# Shaping a nanobody against a phage coil-containing protein

The target is a coil-containing protein, or possibly one domain of it, from an unclassified member of the Caudoviricetes, the tailed phages. Its binding site combines helices with nearby loops.

Target sequence: MAYNKNISIKPPLPEHHYEADREWIKKMLDYLQFDPVDEHKNERGKVCRAYSKAFHDAVSLESVTHKKTNAGRFEANTRLRKFIEKRFRVFNQ

Starting nanobody sequence: QLQLVESGGGLVQAGGSMRLSCAASRNIIGITMGWHRQAPGKQRELVAKIRSLSIEYADSVKGRFTISRDNTKNTVYLQMNSLKVEDTAVYYCAAEVPFRPQPWWGQGTQVTVSS

Computed backbone of the complex, before any changes:
């Protein structure tokens, strides 16, 4: 029996992110529930959107051009790290 | 803390089947779960790993073993078919959580395949 090859589920990554951080971001997001249909079960999608907003907003607020990317990276990655820490805190207590 | 309790191991004839279970003490949604095994005189090796949308198998068990999970029971299964004497080992359940350098391990369950 052949598997259903017409279903290709590609878990999302944030629209706005720095390329060098992509593998770390993916690793963190892979811990979150993903459901492309049921938004109540789509924590990954919600966090992707929040990440992108944090990145974009931090870039926009930083006035020094060569610092903009690192401002976005710092803000978005810090928020993601803290979110994952809090989400799974019970396993470390 | 996370407790993992394996069950289902024992003695089985070559060519037979056996299902291992790993019951977790907490909700395992989002947690990468896996089975590893350690045969006498060998290093512990990955057998199968399951995360949100991906499953990985060691080459030696592909087509014969199937990992699955039931999040409502906080349980992971390893269905082992077409067992061979070389599958004899202690099988360990593992849980990989963020920011912990080592997985949580169960105590292991012995699987012995007789010829």
């Amino acid at each position: 029996m052949a598997y259903n090859k017409n279903i290709s589920i590609k878990p999302p990554l944030p629209e706005h992110h720095y390329e060098a951080d992509r593998e770390w971001i993916k690793k963190m997001l892979d811990y979150l529930q993903f459901d492309p249909v049921d938004e109540h079960k789509n924590e990954r999608g919600k966090v992707c959107r929040a990440y992108s907003k944090a990145f974009h907003d931090a870039v926009s607020l930083e006035s020094v051009t060569h610092k903009k990317t690192n401002a976005g990276r710092f803000e978005a990655n810090t928020r993601l790290r803290k979110f994952i820490e809090k989400r799974f805190r019970v396993f470390n207590q | 803390q996370l407790q993992l309790v394996e069950s289902g191991g024992g003695l089985v004839q070559a060519g037979g089947s056996m299902r291992l279970s790993c019951a977790a003490s907490r909700n395992i949604i989002g947690i990468t779960m896996g089975w590893h095994r350690q045969a006498p005189g060998k290093q512990r090796e990955l057998v199968a790993k399951i995360r949100s949308l991906s499953i990985e198998y060691a080459d030696s068990v592909k087509g014969r073993f199937t990992i699955s999970r039931d999040n409502t029971k906080n349980t992971v299964y390893l269905q082992m078919n077409s067992l061979k004497v070389e599958d004899t080992a202690v099988y360990y359940c593992a849980a990989e959580v963020p920011f912990r350098p080592q997985p949580w391990w169960g105590q292991g369950t012995q699987v012995t395949v007789s010829s």

The site includes target M28, Y31, I84, E85, F88 and F91 in helices, and P11, Q33 and F34 in loops. Numbering is sequential along each chain and follows no antibody scheme. All structures and outcomes here are computed predictions, and none comes from an assay. Each variant is made from, and compared with, the template, meaning the best design so far.

## 1. P98→L

Binder P98, in the CDR3 loop, rests against target Y31, I84 and F88. P98→L is expected to weaken binding. The variant has no reliable bound structure. Proline's compact ring may both fit this hydrophobic patch and hold the loop in shape, which a longer, more flexible leucine would do less well.

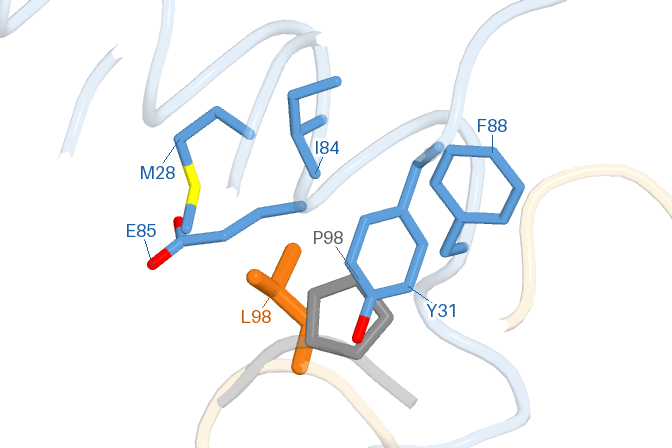
P98→L beside target Y31, I84 and F88, with the old side chain gray, the new one orange and target residues blue. Throughout, dashed lines are the polar contacts of just the one model drawn; the text goes by what most predictions agree on, which may be fewer bonds.

## 2. N27→Y/P98→I

Binder N27, in CDR1, grazes target F91, while P98 meets target Y31, I84 and F88. The binding prediction for N27→Y/P98→I is a loss. Again the nanobody cannot be placed with confidence. Losing proline is a plausible cause, given variant 1, although the tyrosine may contribute.

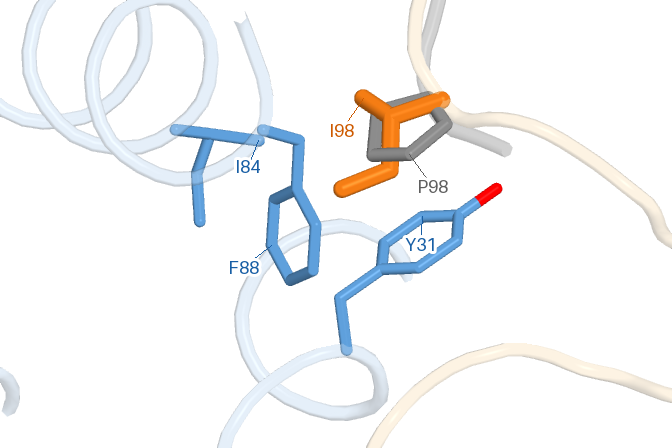
P98→I, with the variant laid onto the template's pose, beside target Y31, I84 and F88.

## 3. S52→N/F99→V

Binder S52, in CDR2, lightly contacts target D30 and L32, and F99, in CDR3, lies against target M28, R81, I84 and E85. In the model, S52→N/F99→V seems to bind less strongly than the template. No dependable pose emerges. Valine is probably too short to cover the surface the ring spans, but the two replacements are not separated.

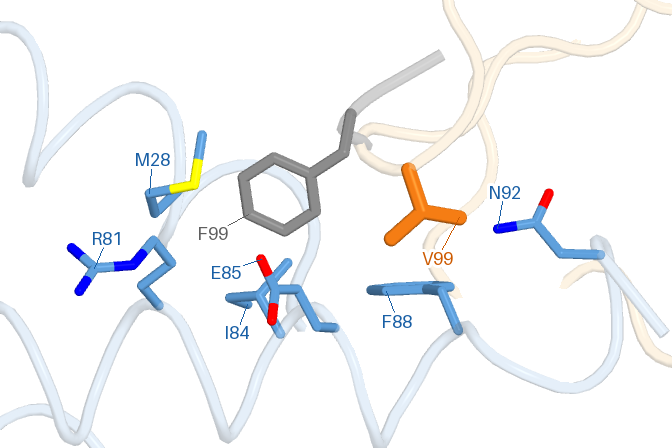
F99→V beside target M28, R81, I84 and E85.

## 4. I31→V/T32→I

In CDR1, binder I31 contacts target F88 and F91, while T32 has no steady partner. For predicted binding, I31→V/T32→I is beneficial, and this variant becomes the template.

Binder V31 keeps target F91, I32 settles against target Y31, and S52 gains a hydrogen bond to the backbone of target L32. Setting a hydrophobic side chain against the tyrosine ring plausibly helps, though the credit belongs to the pair.

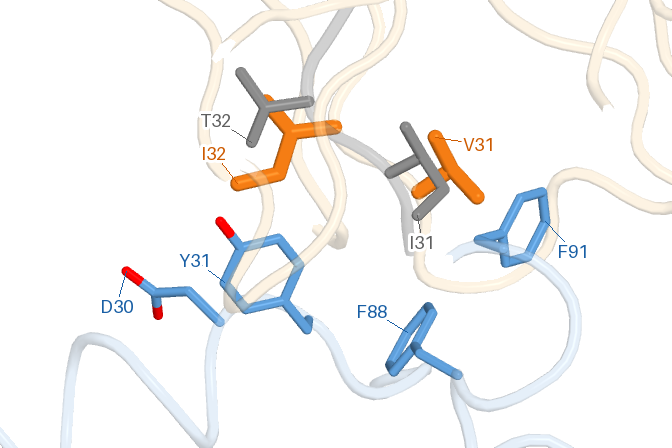
I31→V/T32→I beside target D30, Y31, F88 and F91.

## 5. I32→T/E96→N

Binder I32 leans on target Y31, which E96 of CDR3 only brushes. The modelled grip of the I32→T/E96→N variant loosens. Both new residues make only marginal contact with that tyrosine. This fits a useful role for isoleucine packing, although removing the glutamate's charge may also matter.

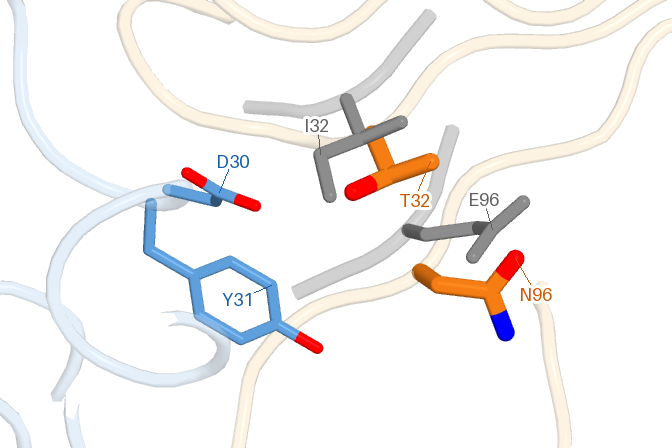
I32→T/E96→N beside target D30 and Y31.

## 6. I29→W/R100→H

Binder I29, in CDR1, touches target Q33 and hydrogen-bonds through its backbone to target R87. R100, in CDR3, has no lasting contact. The predicted interface of I29→W/R100→H is likely worse than the template's.

Binder W29 retains target Q33 but loses the hydrogen bond, and H100 just reaches target N92. The bulky indole may displace the CDR1 backbone, though an effect of the histidine cannot be excluded.

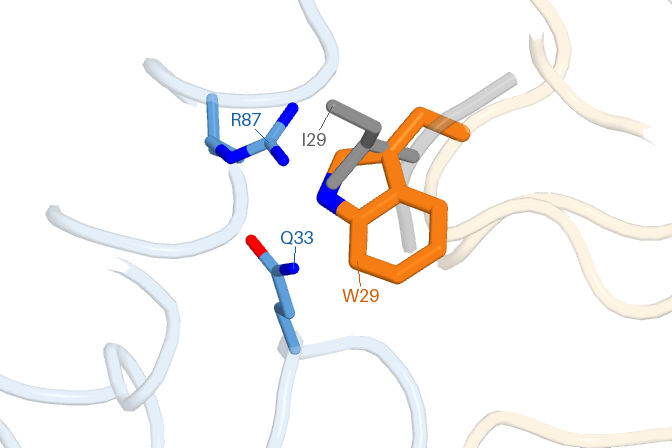
I29→W beside target Q33 and R87.

## 7. E96→M/F99→W

Binder E96 skims target Y31, and F99 nestles among target M28, R81, I84 and E85. E96→M/F99→W is expected to weaken binding greatly. No convincing complex is found. Tryptophan may overfill the space that phenylalanine occupies, or methionine may disturb CDR3.

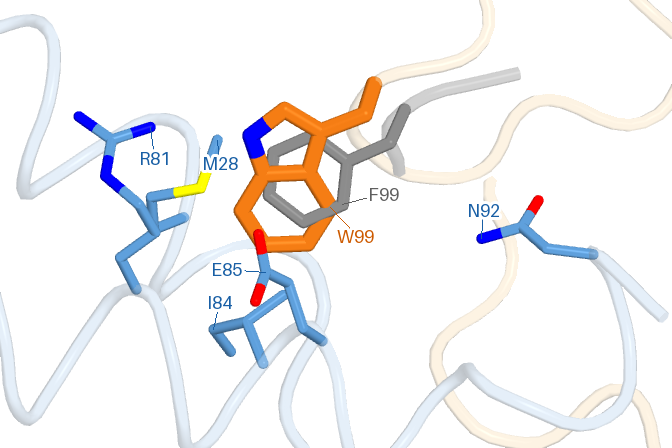
F99→W beside target M28, R81, I84 and E85.

## 8. V31→Y/I32→R

Binder V31 and I32 contact target F91 and Y31, respectively. The computed binding call for V31→Y/I32→R is a loss.

The new tyrosine meets target F88 and hydrogen-bonds to the backbone of target R89. The arginine bonds to target Y31 and the backbone of target K27. However, the pose shifts: binder L2 and R26 leave target F91 and form backbone bonds nearby, and S52 loses its hydrogen bond. The larger side chains apparently gain their contacts at the cost of a better overall fit.

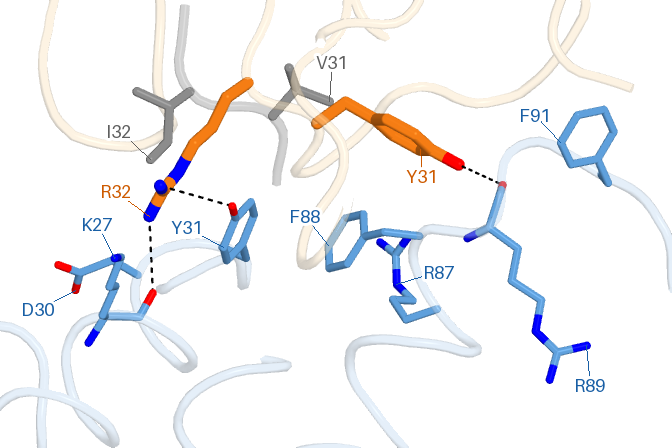
V31→Y/I32→R beside target K27, Y31, F88, R89 and F91.

## 9. G30→M

Binder G30, in CDR1, makes faint contact with target D30, Y31 and F88. The G30→M variant is predicted to bind less strongly than the template. Methionine reaches target L32, Q33 and F88, but binder R26 loses target V90 and binder I29 loses target Q33. Glycine, lacking a side chain, probably leaves room for its neighbours to sit well.

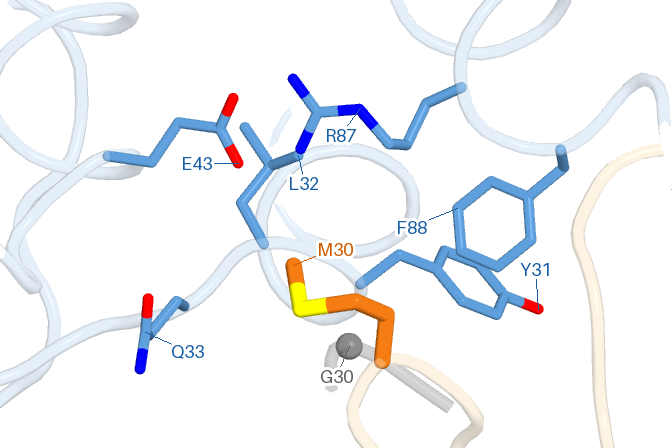
G30→M beside target L32, Q33 and F88.

## 10. G30→I/P98→I

Binder G30 lies at the edge of target Y31 and F88, both of which P98 contacts closely. As far as predicted binding goes, G30→I/P98→I is strongly detrimental. The bound arrangement is uncertain. Glycine and proline have distinctive backbone preferences, so exchanging both for a branched residue may distort two loops at once.

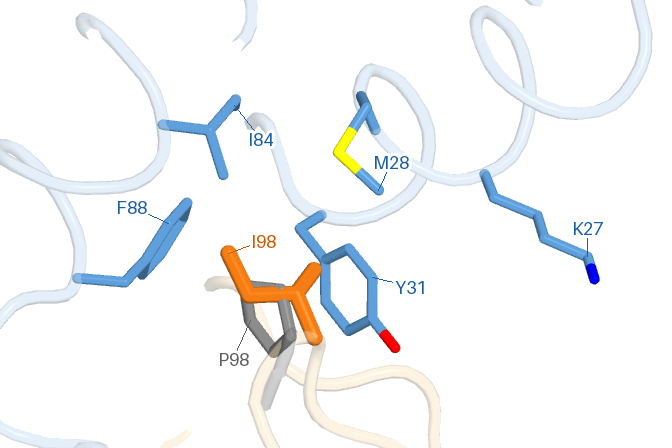
P98→I beside target M28, Y31, I84 and F88.

## 11. F99→D

The ring of binder F99 lies against target M28, R81, I84 and E85. With F99→D, the predicted grip loosens. Aspartate brings a negative charge close to target E85, and binder S52 loses its hydrogen bond, although binder Q1 gains a backbone bond with target Q93. Charge repulsion and lost hydrophobic packing are the likely costs.

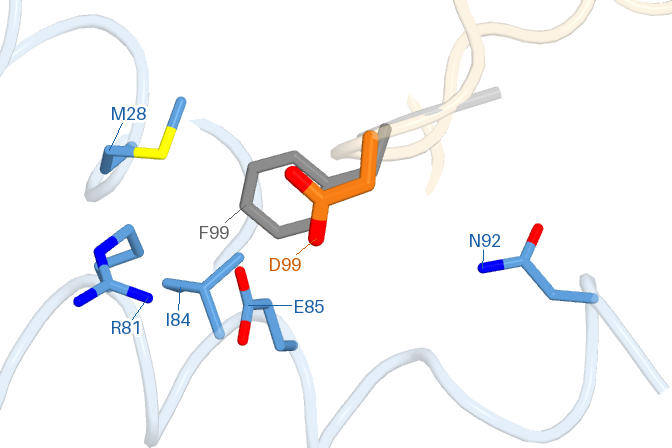
F99→D beside target M28, R81, I84 and E85.

## 12. S52→H/W104→A

Binder S52 hydrogen-bonds to the backbone of target L32, and W104, in CDR3, rests on target F91. The computed interface of S52→H/W104→A is likely poorer than the template's.

Histidine contacts target L32 and Q33 and bonds to the backbones of target Y31 and Q33. Alanine makes no steady contact, and binder I29 loses target Q33. The lost packing may outweigh the added hydrogen bonds.

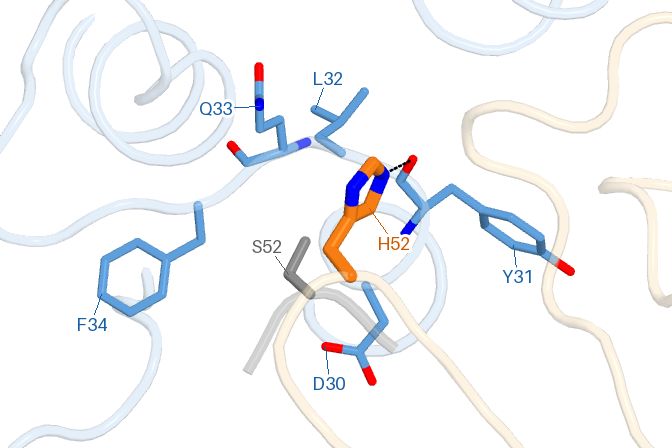
S52→H beside target Y31, L32 and Q33.

## 13. W104→Y

Binder W104 sets its indole against target F91. W104→Y is expected to leave binding about as it is, so the template keeps tryptophan. Tyrosine hydrogen-bonds to the backbone of target F91, while binder S52 loses its bond to target L32. Gains and losses seem to balance, suggesting that this position tolerates another aromatic residue.

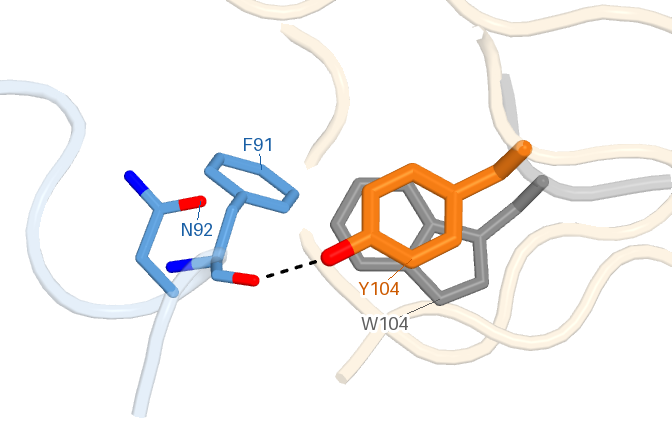
W104→Y beside target F91 and N92.

## 14. I29→L/V31→W

Binder I29 engages target Q33 and R87, and V31 touches target F91. The binding prediction for I29→L/V31→W is a large loss. There is no trustworthy pose to inspect. Crowding at binder position 31 would agree with variant 8, but in both cases a second replacement clouds the inference.

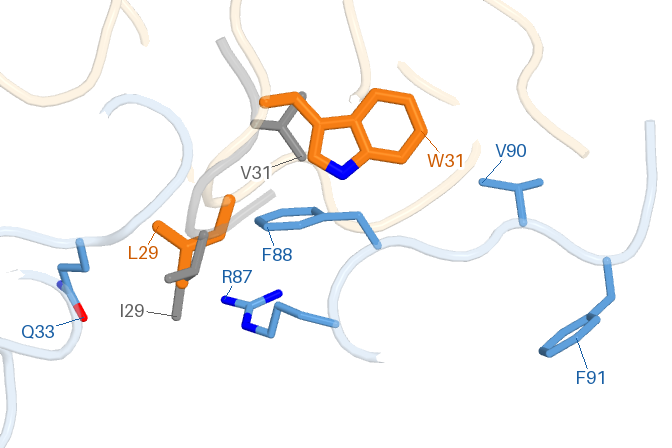
I29→L/V31→W beside target Q33, R87, F88 and F91.

## 15. R26→I/P98→L

Binder R26, in CDR1, lies along target V90 and F91, and P98 sits against target Y31, I84 and F88. In the model, R26→I/P98→L appears to bind far less strongly than the template. Its placement is unresolved. Leucine at binder position 98 is already unfavorable alone, and removing the long arginine may compound the damage.

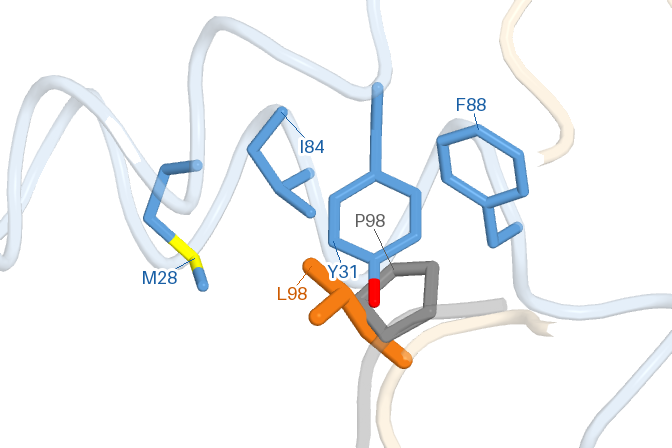
P98→L, with the variant laid onto the template's pose, beside target M28, Y31, I84 and F88.

## 16. L53→Y/S54→N

In CDR2, binder L53 contacts target F34, while S54 has no regular partner. For computed binding, L53→Y/S54→N is beneficial, and both replacements enter the template.

Tyrosine meets target P11, D30 and F34 and hydrogen-bonds to target K26 and D30. Asparagine finds no steady contact. The tyrosine's wider reach may help, but asparagine could also act indirectly through loop shape.

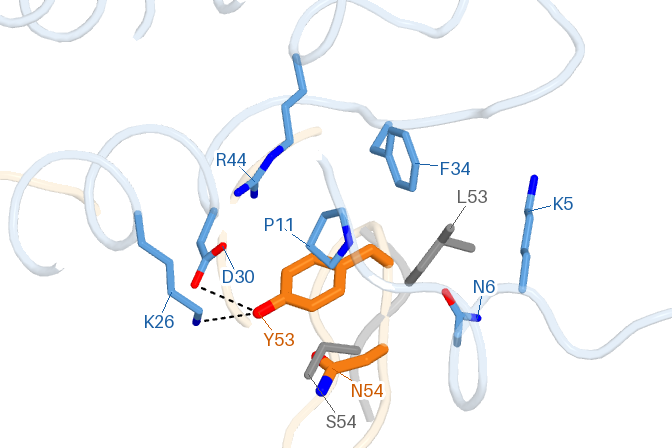
L53→Y/S54→N beside target P11, K26, D30 and F34.

## 17. Y53→A

Binder Y53 touches target P11, D30 and F34, with hydrogen bonds to target K26 and D30. The predicted grip of the Y53→A variant tightens, and it becomes the template.

Alanine keeps target P11 and F34 without either hydrogen bond, and binder S52 loses its bond to target L32. These losses do not explain the gain. Perhaps a small side chain lets CDR2 settle more comfortably, and the tyrosine's bonds appear dispensable.

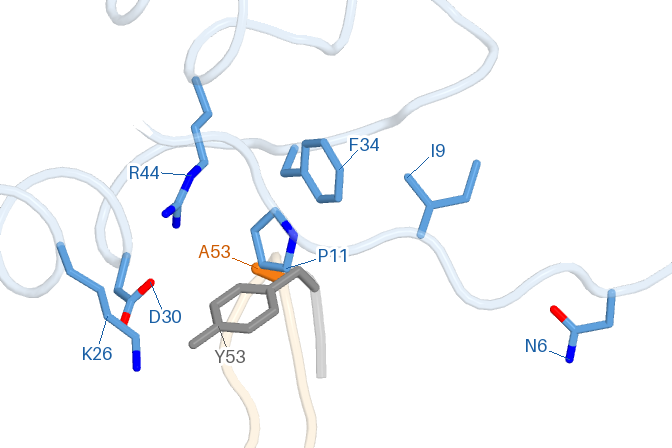
Y53→A beside target P11, K26, D30 and F34.

## 18. I29→K/V31→I

Binder I29 contacts target Q33, and V31 contacts target F91. The modelled interface of I29→K/V31→I is likely far worse than the template's.

Lysine leaves target Q33 and only grazes target F88, while isoleucine keeps target F91. Binder S52 loses target Q33 and a bond to the backbone of target F34, and binder V97 loses target F88. The new charge, the added bulk or both may unsettle the neighbouring loops.

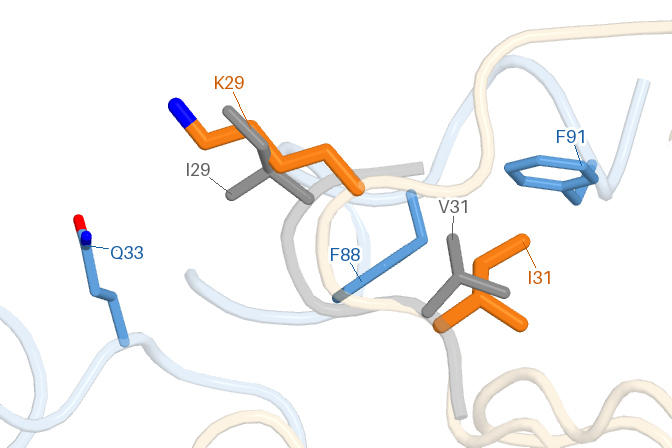
I29→K/V31→I beside target Q33, F88 and F91.

## 19. A53→V/E96→M

Binder A53 fits against target P11 and F34, and E96 brushes target Y31. A53→V/E96→M is expected to weaken binding greatly. Valine keeps target F34 but loses P11, and methionine still only brushes target Y31. So small a change in contacts hardly explains the loss. E96→M also occurs in the strongly disfavored variant 7, which makes it suspect, though it is never tested alone.

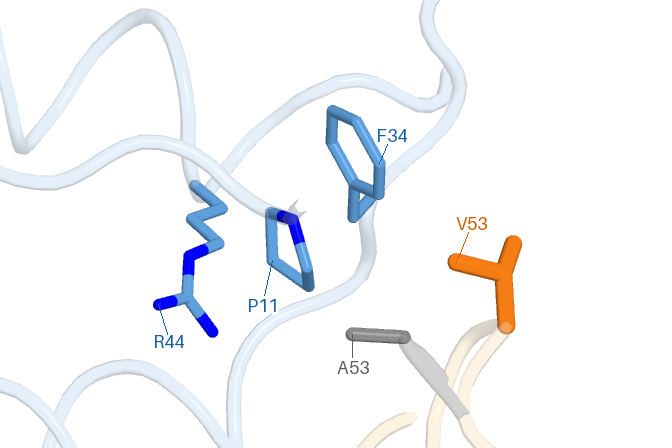
A53→V beside target P11, F34 and R44.

## The final design and what the target wants

The best design is variant 17, which carries I31→V/T32→I/L53→A/S54→N relative to the start. It is predicted to bind far better than the starting nanobody, with moderate confidence in the modelled interface.

Final sequence: QLQLVESGGGLVQAGGSMRLSCAASRNIIGVIMGWHRQAPGKQRELVAKIRSANIEYADSVKGRFTISRDNTKNTVYLQMNSLKVEDTAVYYCAAEVPFRPQPWWGQGTQVTVSS

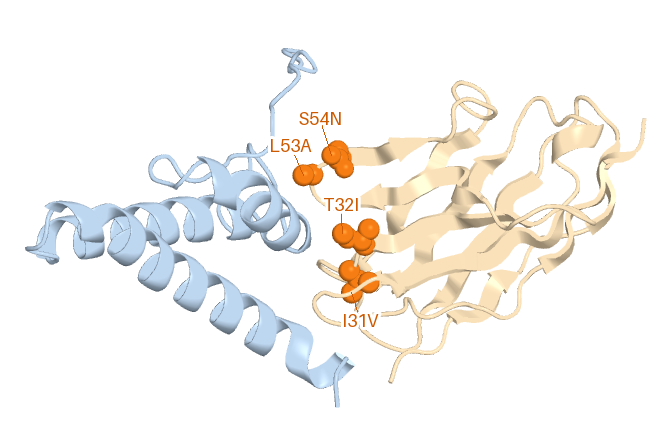
The final complex, with the target pale blue, the binder pale orange and side chains that differ from the start as orange spheres.

The predictions favor closely fitted hydrophobic side chains on the target's helices. Binder P98 supplies a compact ring against target Y31, I84 and F88, and F99 supplies an aromatic ring against target M28, I84 and E85. Target F91 is surrounded by binder L2, R26, V31, V97 and W104, where tyrosine serves about as well as the tryptophan. In CDR1, the favored combination is isoleucine at 29, glycine at 30, valine at 31 and isoleucine at 32.

In CDR2, the predictions prefer alanine to tyrosine at 53, beside target P11 and F34. Polar contacts lie next to it: binder R51 forms a salt bridge with target D30, and S52 bonds to the backbone of target F34.

The predictions disfavor leucine at binder position 98, methionine at 30 and a negative charge at 99. Paired replacements also argue, less directly, against bulky residues at 31, large or charged ones at 29 and 32, and removing E96 or the aromatic ring at 104. Extra contacts tend not to pay when they displace packing that is already in place.